# Reading a Nanobody Interface: The LSM Domain Protein from Eubacteriales

The target is an LSM domain protein from Eubacteriales, and the binder is a nanobody, with residues numbered sequentially along each chain.

Target sequence: MVNIWDFANSSIVKLRTIEGNEYKGKVVCVDDAEEDEEVTEDSITIDVKGKYIGFNQSEIEIIEEVK

Starting binder sequence: QVQLQESGGGLVAAGGSLRLSCAASGNDFKLPVMGWYRQAPGKERELVASISRLGVTNYADSVKGRFTISRDNAKNTVYLAMASLKPEDTAVYYCAAIRPHSRIFPPSDEAAYNYWGQGTQVTVSS

In silico complex, binder last:
């Protein structure tokens, strides 16, 4: 399982979900599950063409920084 | 429960400056996105500026170059420095924030924001 916290200081990433969907965008934030009692896992949010899209750690198959 | 408290509004002459502050309380976490909306009389509420915990900003075209958003993550506080104010900037300014782990939204979509302040009046005299 990839560690989304490795990308908290990255500018642009490519992300593929376990369902095969691919996204590319600027990292907006990474959220700790312990900050919200109603969630069970960390998540990363990226800016994909003006939409902020959040992904739970378990939804991510591949994430990598893009130069 | 998260509470947002605005300050710094008031009456100012055209060409003047104001600095708004918004402090978040009632939570142990840093908010992923904080921002400012405004609503002029008879108008829909609109995004002025937003800033993420990592410093990613968005500005409405009407305020670019005149307004600067910033935040202090240690204090869970967001600021809006407003310069070169115009009568068209007259509005109630609302602090707003998005909860952690939000799924899909543009930062200009007011429905994405879970927490709202009561608003502070900014009046720019012509």
């Amino acid at each position: 399982m990839v560690n989304i916290w490795d990308f908290a200081n990255s500018s642009i990433v490519k992300l593929r979900t376990i369902e095969g969907n691919e996204y590319k965008g600027k990292v907006v934030c990474v959220d700790d599950a312990e900050e919200d009692e109603e969630v069970t896992e960390d998540s990363i949010t990226i800016d994909v063409k003006g939409k902020y899209i959040g992904f739970n750690q378990s939804e991510i198959e591949i994430i990598e920084e893009v130069k | 429960q998260v509470q947002l408290q605005e300050s710094g509004g008031g009456l100012v002459a055209a060409g003047g400056s104001l600095r708004l502050s918004c402090a978040a309380s009632g939570n142990d976490f840093k908010l992923p996105v904080m921002g400012w909306y405004r609503q002029a009389p008879g108008k829909e509420r609109e995004l002025v500026a937003s800033i993420s915990r990592l410093g990613v900003t968005n500005y409405a075209d009407s305020v670019k170059g005149r307004f600067t958003i910033s935040r202090d993550n240690a204090k869970n506080t967001v600021y809006l420095a407003m310069a070169s104010l115009k009568p068209e900037d007259t509005a109630v300014y609302y602090c707003a924030a998005i909860r952690p782990h939000s799924r899909i939204f543009p930062p200009s979509d007011e429905a994405a924001y879970n927490y709202w302040g009561q608003g502070t009046q900014v009046t720019v005299s012509s």

Both the structures and the verdicts on whether a change strengthens, weakens or preserves binding come from computation, not from measurement.

## CDR1 and CDR2 beside Val28 and Cys29

The first round makes one mutation, Ser52Ala, in the binder's CDR2. Ser52 packs against the target's Val28, and its side chain hydrogen-bonds to that residue's backbone. Ser52Ala may render the binder about as potent as the running best, by prediction, so the starting design stays. Ala52 keeps the packing on Val28 but loses the side-chain hydrogen bond. Nearby, the binder's Arg53 now packs on target Cys29, and Leu54 gains a backbone-to-backbone hydrogen bond with Val28. These gains may offset the loss.

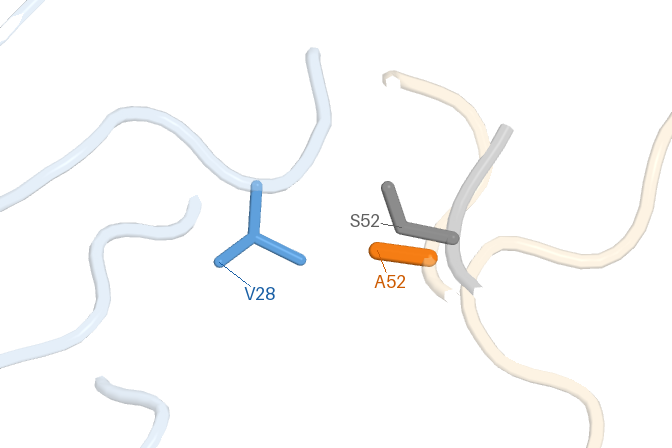
Ser52Ala beside the target's Val28, with the old side chain in gray, the new one in orange and the target in blue. Each close-up shows one of several predicted models, with close polar atoms joined by dashes; some don't hold up in repeat predictions, and the text doesn't count them.

The next round turns to CDR1 with Pro32Ser. Pro32 rests against the target's Cys29. The predicted call is that this mutation reduces binding, and it is not carried forward. The model cannot place Ser32 reliably, so its contacts remain unknown. One plausible reason is polarity: serine's hydroxyl is a poorer match than proline's nonpolar ring for the surface at Cys29.

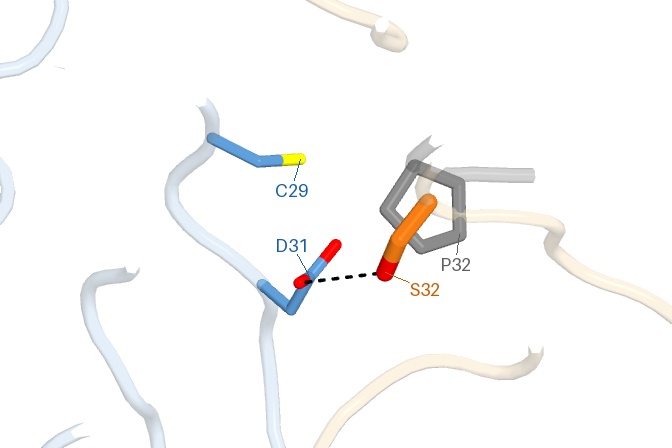
Pro32Ser near the target's Cys29 and Asp31.

Round three combines Pro32Phe, Leu54Val and Asn58Gly. In the running best, Pro32 touches target Cys29, Leu54 packs among target residues Ala8, Val27, Val28 and Cys29, and Asn58 hydrogen-bonds to target Tyr52. If all three mutations are made, binding is likely to be much poorer, so the design is dropped. No new contacts can be read with confidence. Glycine has no side chain with which to replace asparagine's hydrogen bond, which may contribute, but the round cannot divide the blame.

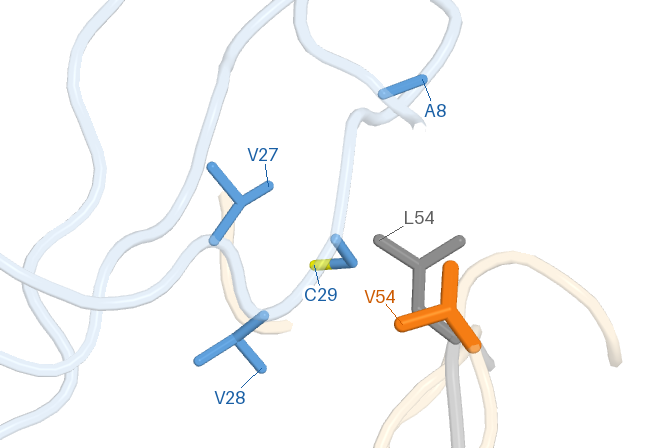
Leu54Val, laid onto the earlier design's pose, among the target's Ala8, Val27, Val28 and Cys29.

## CDR3 across Tyr52 and Gly54

Phe105Ser changes a CDR3 residue that packs on the target's Tyr52 and shares a backbone-to-backbone hydrogen bond with it. The read here is a probable loss in predicted affinity, and the running best is unchanged. The new residue's contacts are not resolved. Serine is small and polar, so it probably cannot replace the broad aromatic surface that phenylalanine offers to tyrosine.

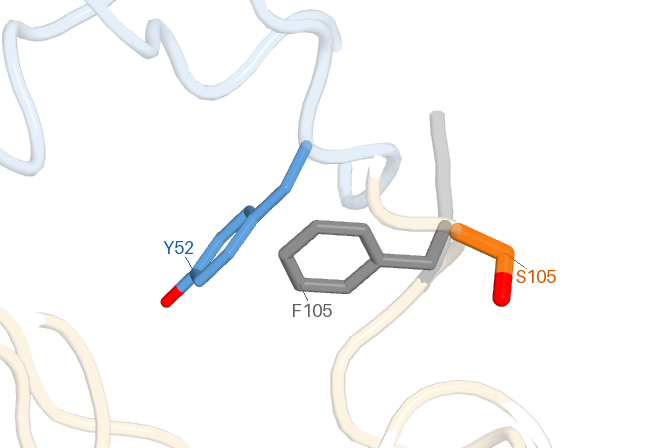
Phe105Ser facing the target's Tyr52.

Two positions along the same loop, the next round makes Pro107Lys. Pro107 also packs on target Tyr52. Judged against the running best, the predicted effect on binding is a reduction, and proline is retained. Lys107 has no dependable modelled position. The likely cost is the exchange of a compact nonpolar ring for a long, flexible, charged chain beside an aromatic residue.

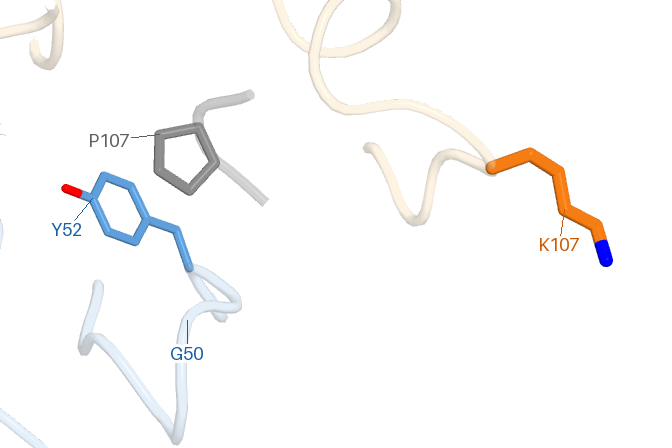
Pro107Lys, laid onto the earlier design's pose, near the target's Gly50 and Tyr52.

Round six joins Ser52Asp, Arg103Leu and Phe105Met. Ser52 and Phe105 make the contacts already described. Arg103 forms a salt bridge with target Glu59, hydrogen-bonds through its side chain to Asn56 and to the backbone of Gly54, and adds a backbone-to-backbone hydrogen bond with Gly54. In comparison to the running best, the binder carrying all three shows a large predicted loss of affinity, and none is kept. The new contacts are uncertain. Leucine has no charge to pair with Glu59, a probable part of the cost, though the mutations are not separated.

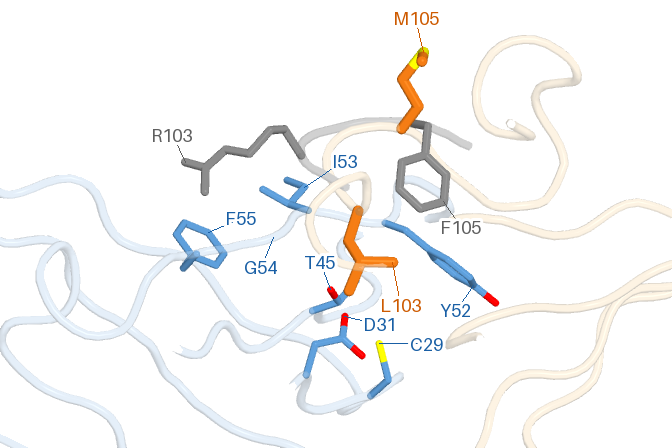
Arg103Leu and Phe105Met, laid onto the earlier design's pose, around the target's Tyr52, Ile53 and Gly54.

## Position 53 along Cys29, Val30 and Asp31

The next round changes CDR2 with Arg53Gln. Arg53 forms a salt bridge with the target's Asp31, and its side chain hydrogen-bonds to the backbone of Val30. Arg53Gln may render the binder more potent than the running best, by prediction, so Gln53 is carried forward. In the new model, Gln53 packs on target Cys29, while both of arginine's polar contacts are absent. A lost salt bridge would ordinarily suggest weaker binding, so the contacts do not explain this result.

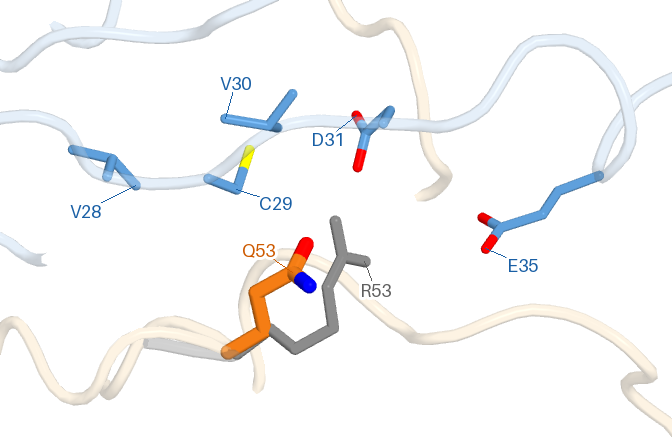
Arg53Gln near the target's Cys29, Val30 and Asp31.

From this updated design, the following round makes Gln53Asn, Pro100Lys and Ser102Asn together. Gln53 packs on target Cys29, Pro100 packs on target Asp31, and Ser102 only grazes Thr45 and Gly54. The predicted call is a strong reduction in binding, and all three mutations are discarded. None of the replacements has a trustworthy placement. Loss of proline's compact packing on Asp31 may matter, but the result belongs to the combination and says little about any single position.

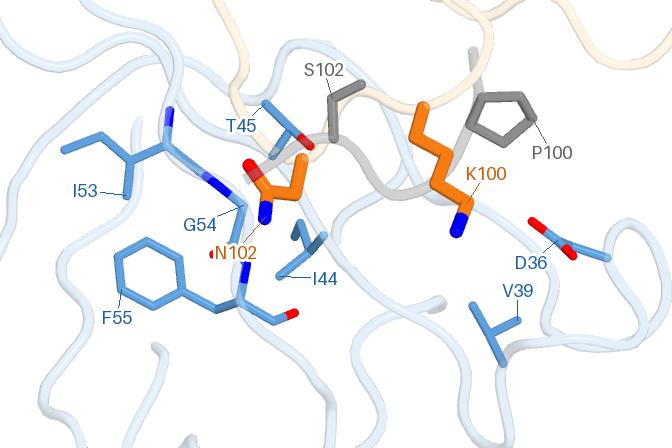
Pro100Lys and Ser102Asn, laid onto the earlier design's pose, near the target's Asp36, Thr45 and Gly54.

## Leu54 among Ala8, Val27, Val28 and Cys29

Leu54Phe tests the CDR2 residue that packs on target Ala8, Val27, Val28 and Cys29. Its backbone also hydrogen-bonds to target Ser10. If this mutation is made, predicted binding is likely to be comparable, and leucine remains in the running best. Phe54 keeps all of these contacts and extends its packing to Ser10 and Val30. This suggests that a larger nonpolar side chain can be accommodated here, although the added contact brings no clear benefit.

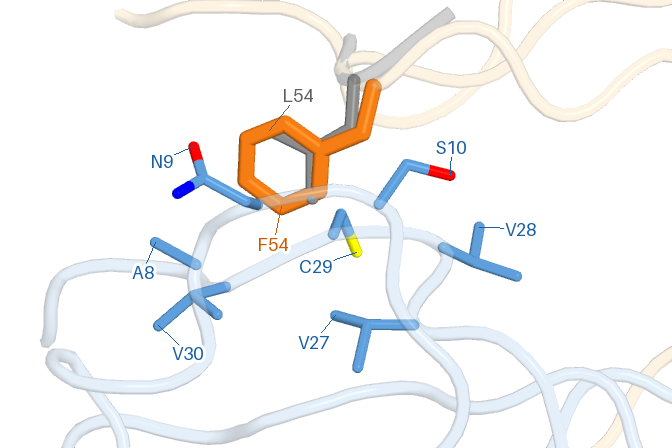
Leu54Phe among the target's Ala8, Ser10, Val27, Val28, Cys29 and Val30.

The next round brings together Phe29Tyr, Leu54Arg and Ser102Gly. Phe29, in CDR1, packs on target Glu35; Leu54 occupies its nonpolar surroundings; Ser102 makes only slight contact with Thr45 and Gly54. The read is probably a large loss in predicted affinity, and the running best stands. The model does not settle where the new side chains go. Arginine's charge is poorly suited to the nonpolar residues around position 54, a likely contributor that this round cannot isolate.

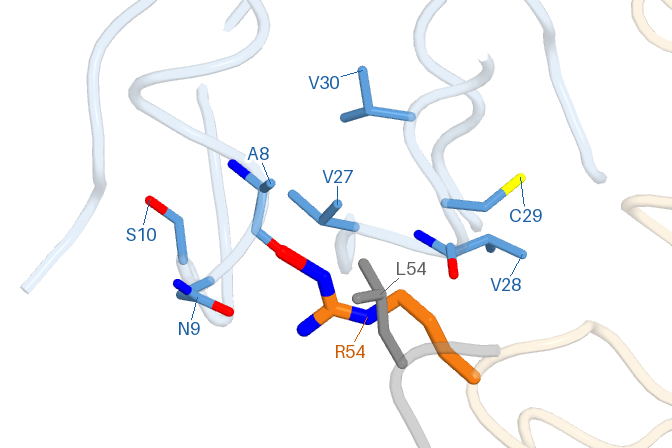
Leu54Arg near the target's Ala8, Val27, Val28 and Cys29.

Leu54Pro then changes that position alone. The leucine being replaced has the same nonpolar packing and backbone hydrogen bond to target Ser10. The predicted effect on binding, judged against the running best, is a severe reduction, so leucine stays. Pro54's contacts cannot be assigned confidently. Proline is nonpolar, so polarity is not the obvious problem; its rigid ring may instead disturb the loop's backbone.

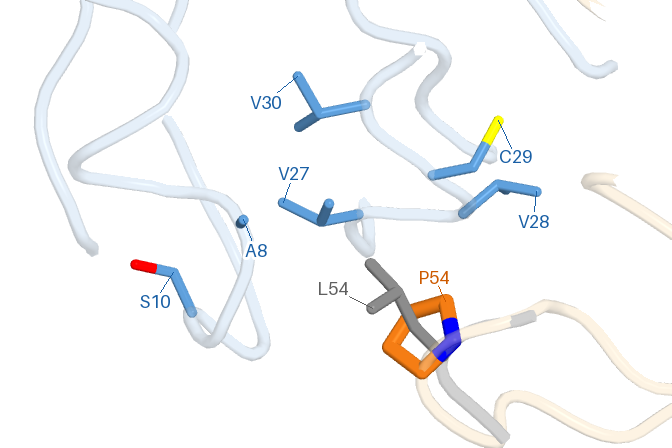
Leu54Pro near the target's Ala8, Ser10, Val27, Val28 and Cys29.

## CDR3 from Lys51 to Tyr52

Pro106Arg alters a CDR3 residue that makes only marginal contact with the target's Gly50 and Lys51. In comparison to the running best, the binder carrying this mutation shows a predicted gain in affinity, and Arg106 is carried forward. It packs on target Lys51, even though the two positive charges sit close together. Elsewhere, the binder's Ile104 loses its packing on target Ile53. The longer side chain's added contact may outweigh the unfavorable charge pairing.

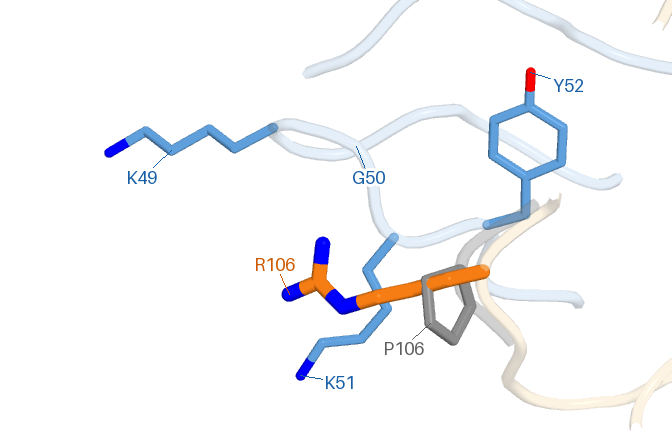
Pro106Arg beside the target's Gly50 and Lys51.

The next round makes Ser52Lys, Asn58Ile and Phe105Tyr. Ser52 contacts target Val28 by packing and a side-chain hydrogen bond to its backbone; Asn58 hydrogen-bonds to target Tyr52; Phe105 packs on Tyr52 and pairs with its backbone. Together, the three may render the binder far less potent than the running best, by prediction, and they are set aside. The model leaves their new contacts unresolved. Isoleucine's side chain cannot hydrogen-bond as asparagine's does, which may be one cost among several.

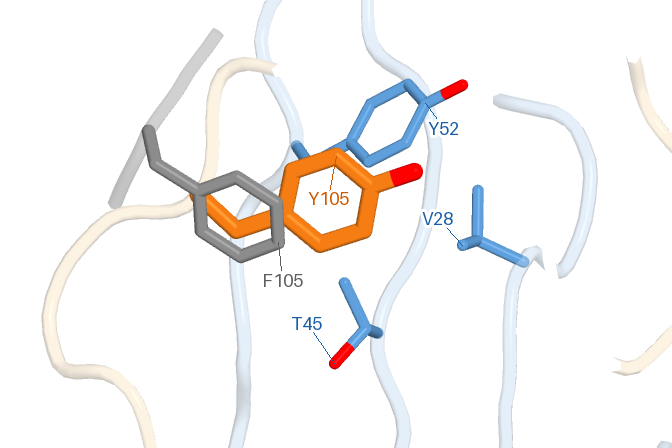
Phe105Tyr, laid onto the earlier design's pose, near the target's Val28, Thr45 and Tyr52.

## CDR1 and CDR2 around Cys29 and Asp31

Pro32Met returns to the CDR1 residue that packs on target Cys29. The predicted call is reduced binding, and proline is kept. Met32 holds no steady contact with the target, and the neighboring CDR3 contacts shift. Arg99 gains a salt bridge with target Asp31, Pro100 moves its packing from Asp31 to Cys29, and Ser102 hydrogen-bonds to Asn56. Against these gains, His101 loses its backbone hydrogen bond to Asp31 and its side-chain hydrogen bond to the backbone of Asp32. Methionine is nonpolar, so its greater length and flexibility are the likelier difficulty.

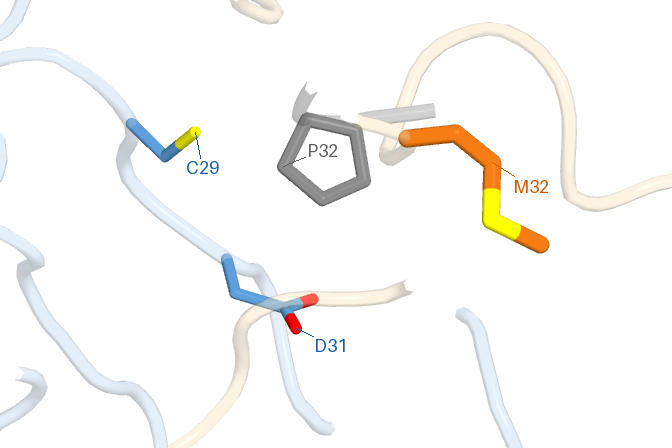
Pro32Met near the target's Cys29 and Asp31.

Phe29Ile, Ser52Tyr and Pro107Glu come next. Phe29 now has no steady target contact, Ser52 engages Val28 as before, and Pro107 packs on target Tyr52. If these mutations are made together, predicted binding is likely to be much poorer, and the running best is unchanged. No replacement is placed with confidence. Tyrosine is far bulkier than serine, and glutamate puts a charge where a nonpolar ring had been; either could contribute, but neither is isolated.

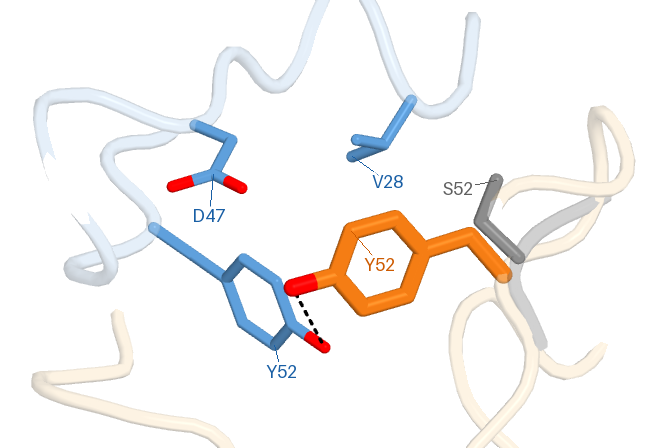
Ser52Tyr near the target's Val28, Asp47 and Tyr52.

Ser52Ala is now tried in the updated design. Ser52 still packs on target Val28 and hydrogen-bonds through its side chain to that residue's backbone. The read is probably no real difference in predicted affinity, so serine remains. Ala52 preserves the packing but not the hydrogen bond. The small nonpolar contact may be enough at this position.

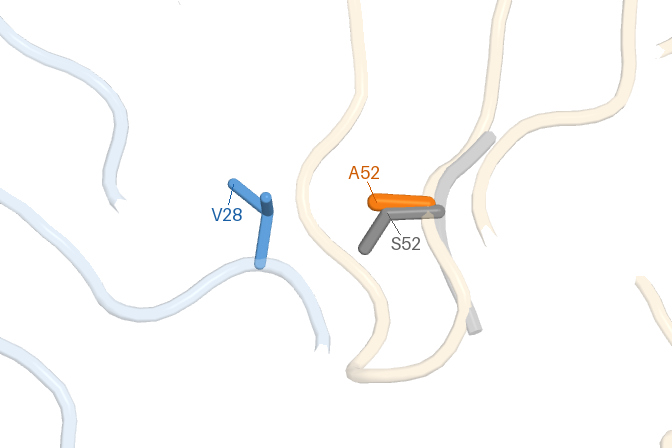
Ser52Ala beside the target's Val28 in the updated design.

The next round combines Pro32Ala, Gln53Asn and Ser102Val. Pro32 packs on target Cys29, Gln53's side chain hydrogen-bonds to the backbone of Val30, and Ser102 lightly touches Thr45 and Gly54. Judged against the running best, their joint predicted effect is an improvement, and all three are carried forward. Asn53 packs on target Cys29, keeps the hydrogen bond to Val30's backbone and adds one to Asp31. Ala32 and Val102 make only faint contacts, while the binder's Val33 and His101 lose packing on Tyr52 and Asp42, respectively. Asn53's added polar contact may help, but the gain cannot be assigned to it alone.

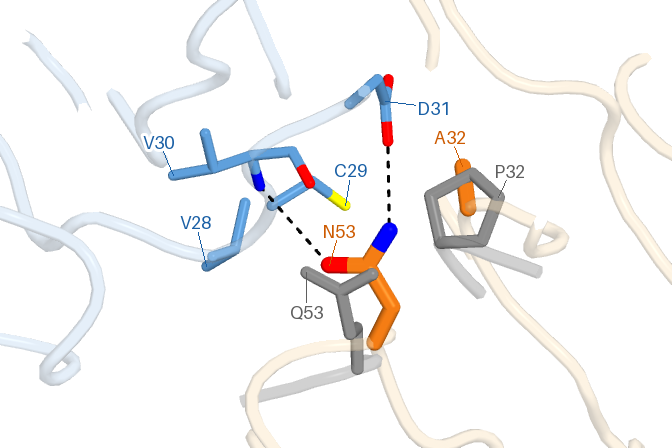
Gln53Asn and Pro32Ala near the target's Val28, Cys29, Val30 and Asp31.

## CDR3 from Ser108 back to His101

Ser108Asp changes a CDR3 residue with no steady contact with the target. In comparison to the running best, the binder carrying it shows no clear change in predicted affinity, and serine is retained. Asp108 also makes no steady contact. The binder's Val56 loses its packing on target Lys26, apparently at little cost. The position's distance from the target plausibly explains the small effect.

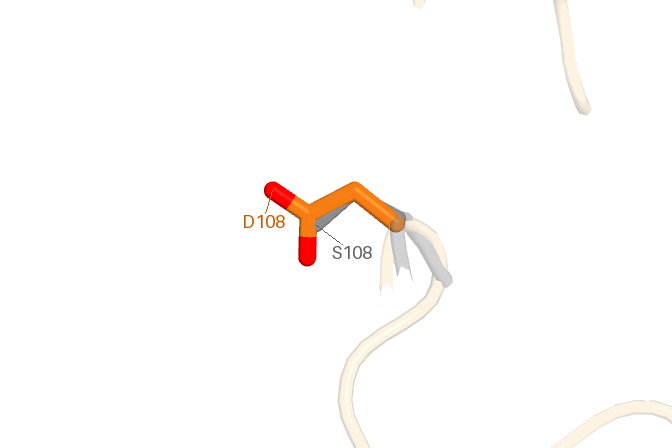
Ser108Asp, with no target residue close enough to be drawn.

The next round makes His101Arg, Arg103Thr and Phe105Glu. His101 packs on target Asp31, Glu34 and Val39; its backbone hydrogen-bonds to Asp31, and its side chain to Ser43 and the backbone of Asp32. Arg103 pairs with Glu59 and with Gly54's backbone, while Phe105 engages Tyr52. Together, these mutations may render the binder far less potent than the running best, by prediction, and none is kept. Their new contacts are unresolved. Threonine cannot supply arginine's charge opposite Glu59, one likely loss within an unseparated set.

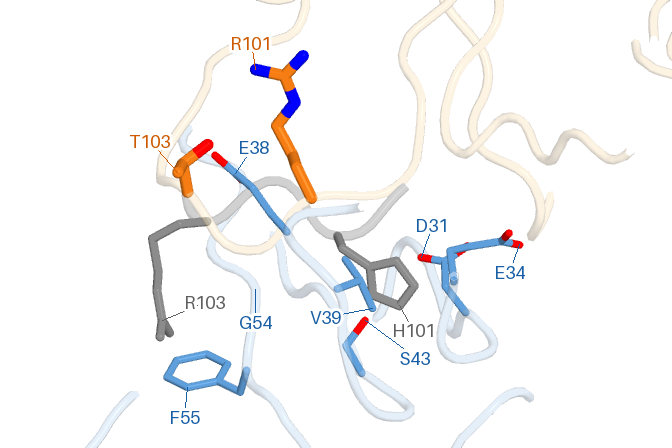
His101Arg and Arg103Thr near the target's Asp31, Glu34, Ser43 and Gly54.

The best design overall is therefore the one carrying Pro32Ala, Arg53Asn, Ser102Val and Pro106Arg relative to the start. Its predicted binding is far better than the starting design's, with moderate confidence in the modelled interface.

Best binder sequence: QVQLQESGGGLVAAGGSLRLSCAASGNDFKLAVMGWYRQAPGKERELVASISNLGVTNYADSVKGRFTISRDNAKNTVYLAMASLKPEDTAVYYCAAIRPHVRIFRPSDEAAYNYWGQGTQVTVSS

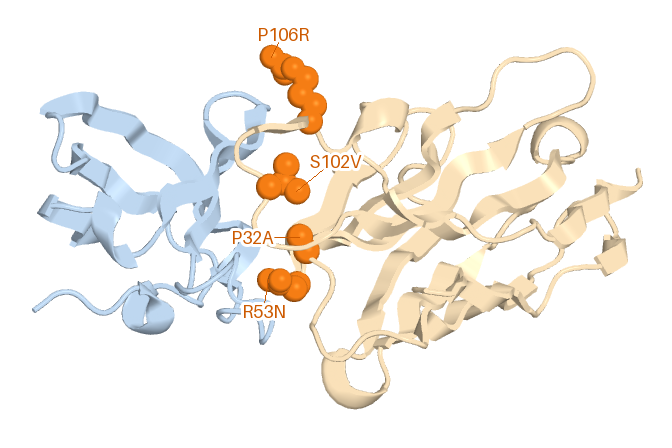
The whole complex, with the target in pale blue, the binder in pale orange and the side chains that differ from the start shown as orange spheres.

## What this target wants from a binder

The predictions favor a nonpolar side chain at binder position 54, facing target Ala8, Val27, Val28 and Cys29. Leucine and phenylalanine are comparable; proline alone is strongly disfavored. Valine and arginine appear only in losing combinations, so their separate costs are unknown.

At target Tyr52, they favor keeping Phe105 and Pro107. Serine at 105 and lysine at 107 each weaken predicted binding alone. Asn58 also contacts Tyr52, but its replacements are tested only in groups.

Beside Val28, position 52 accepts serine or alanine; larger or charged replacements occur only in losing groups. At 53, glutamine improves on arginine by itself, and asparagine belongs to the best design, though it also appears in a losing combination. At 32, serine and methionine are each unfavorable, whereas alanine is acceptable within an improving set.

Arg106 is favored beside Lys51 despite the like charges, a reminder that charge alone does not decide the outcome. His101 and Arg103 are sensible to preserve for their contacts with Asp31, Ser43, Gly54 and Glu59, but no single mutation tests either one. Above all, the predictions caution against disrupting several of these contacts at once.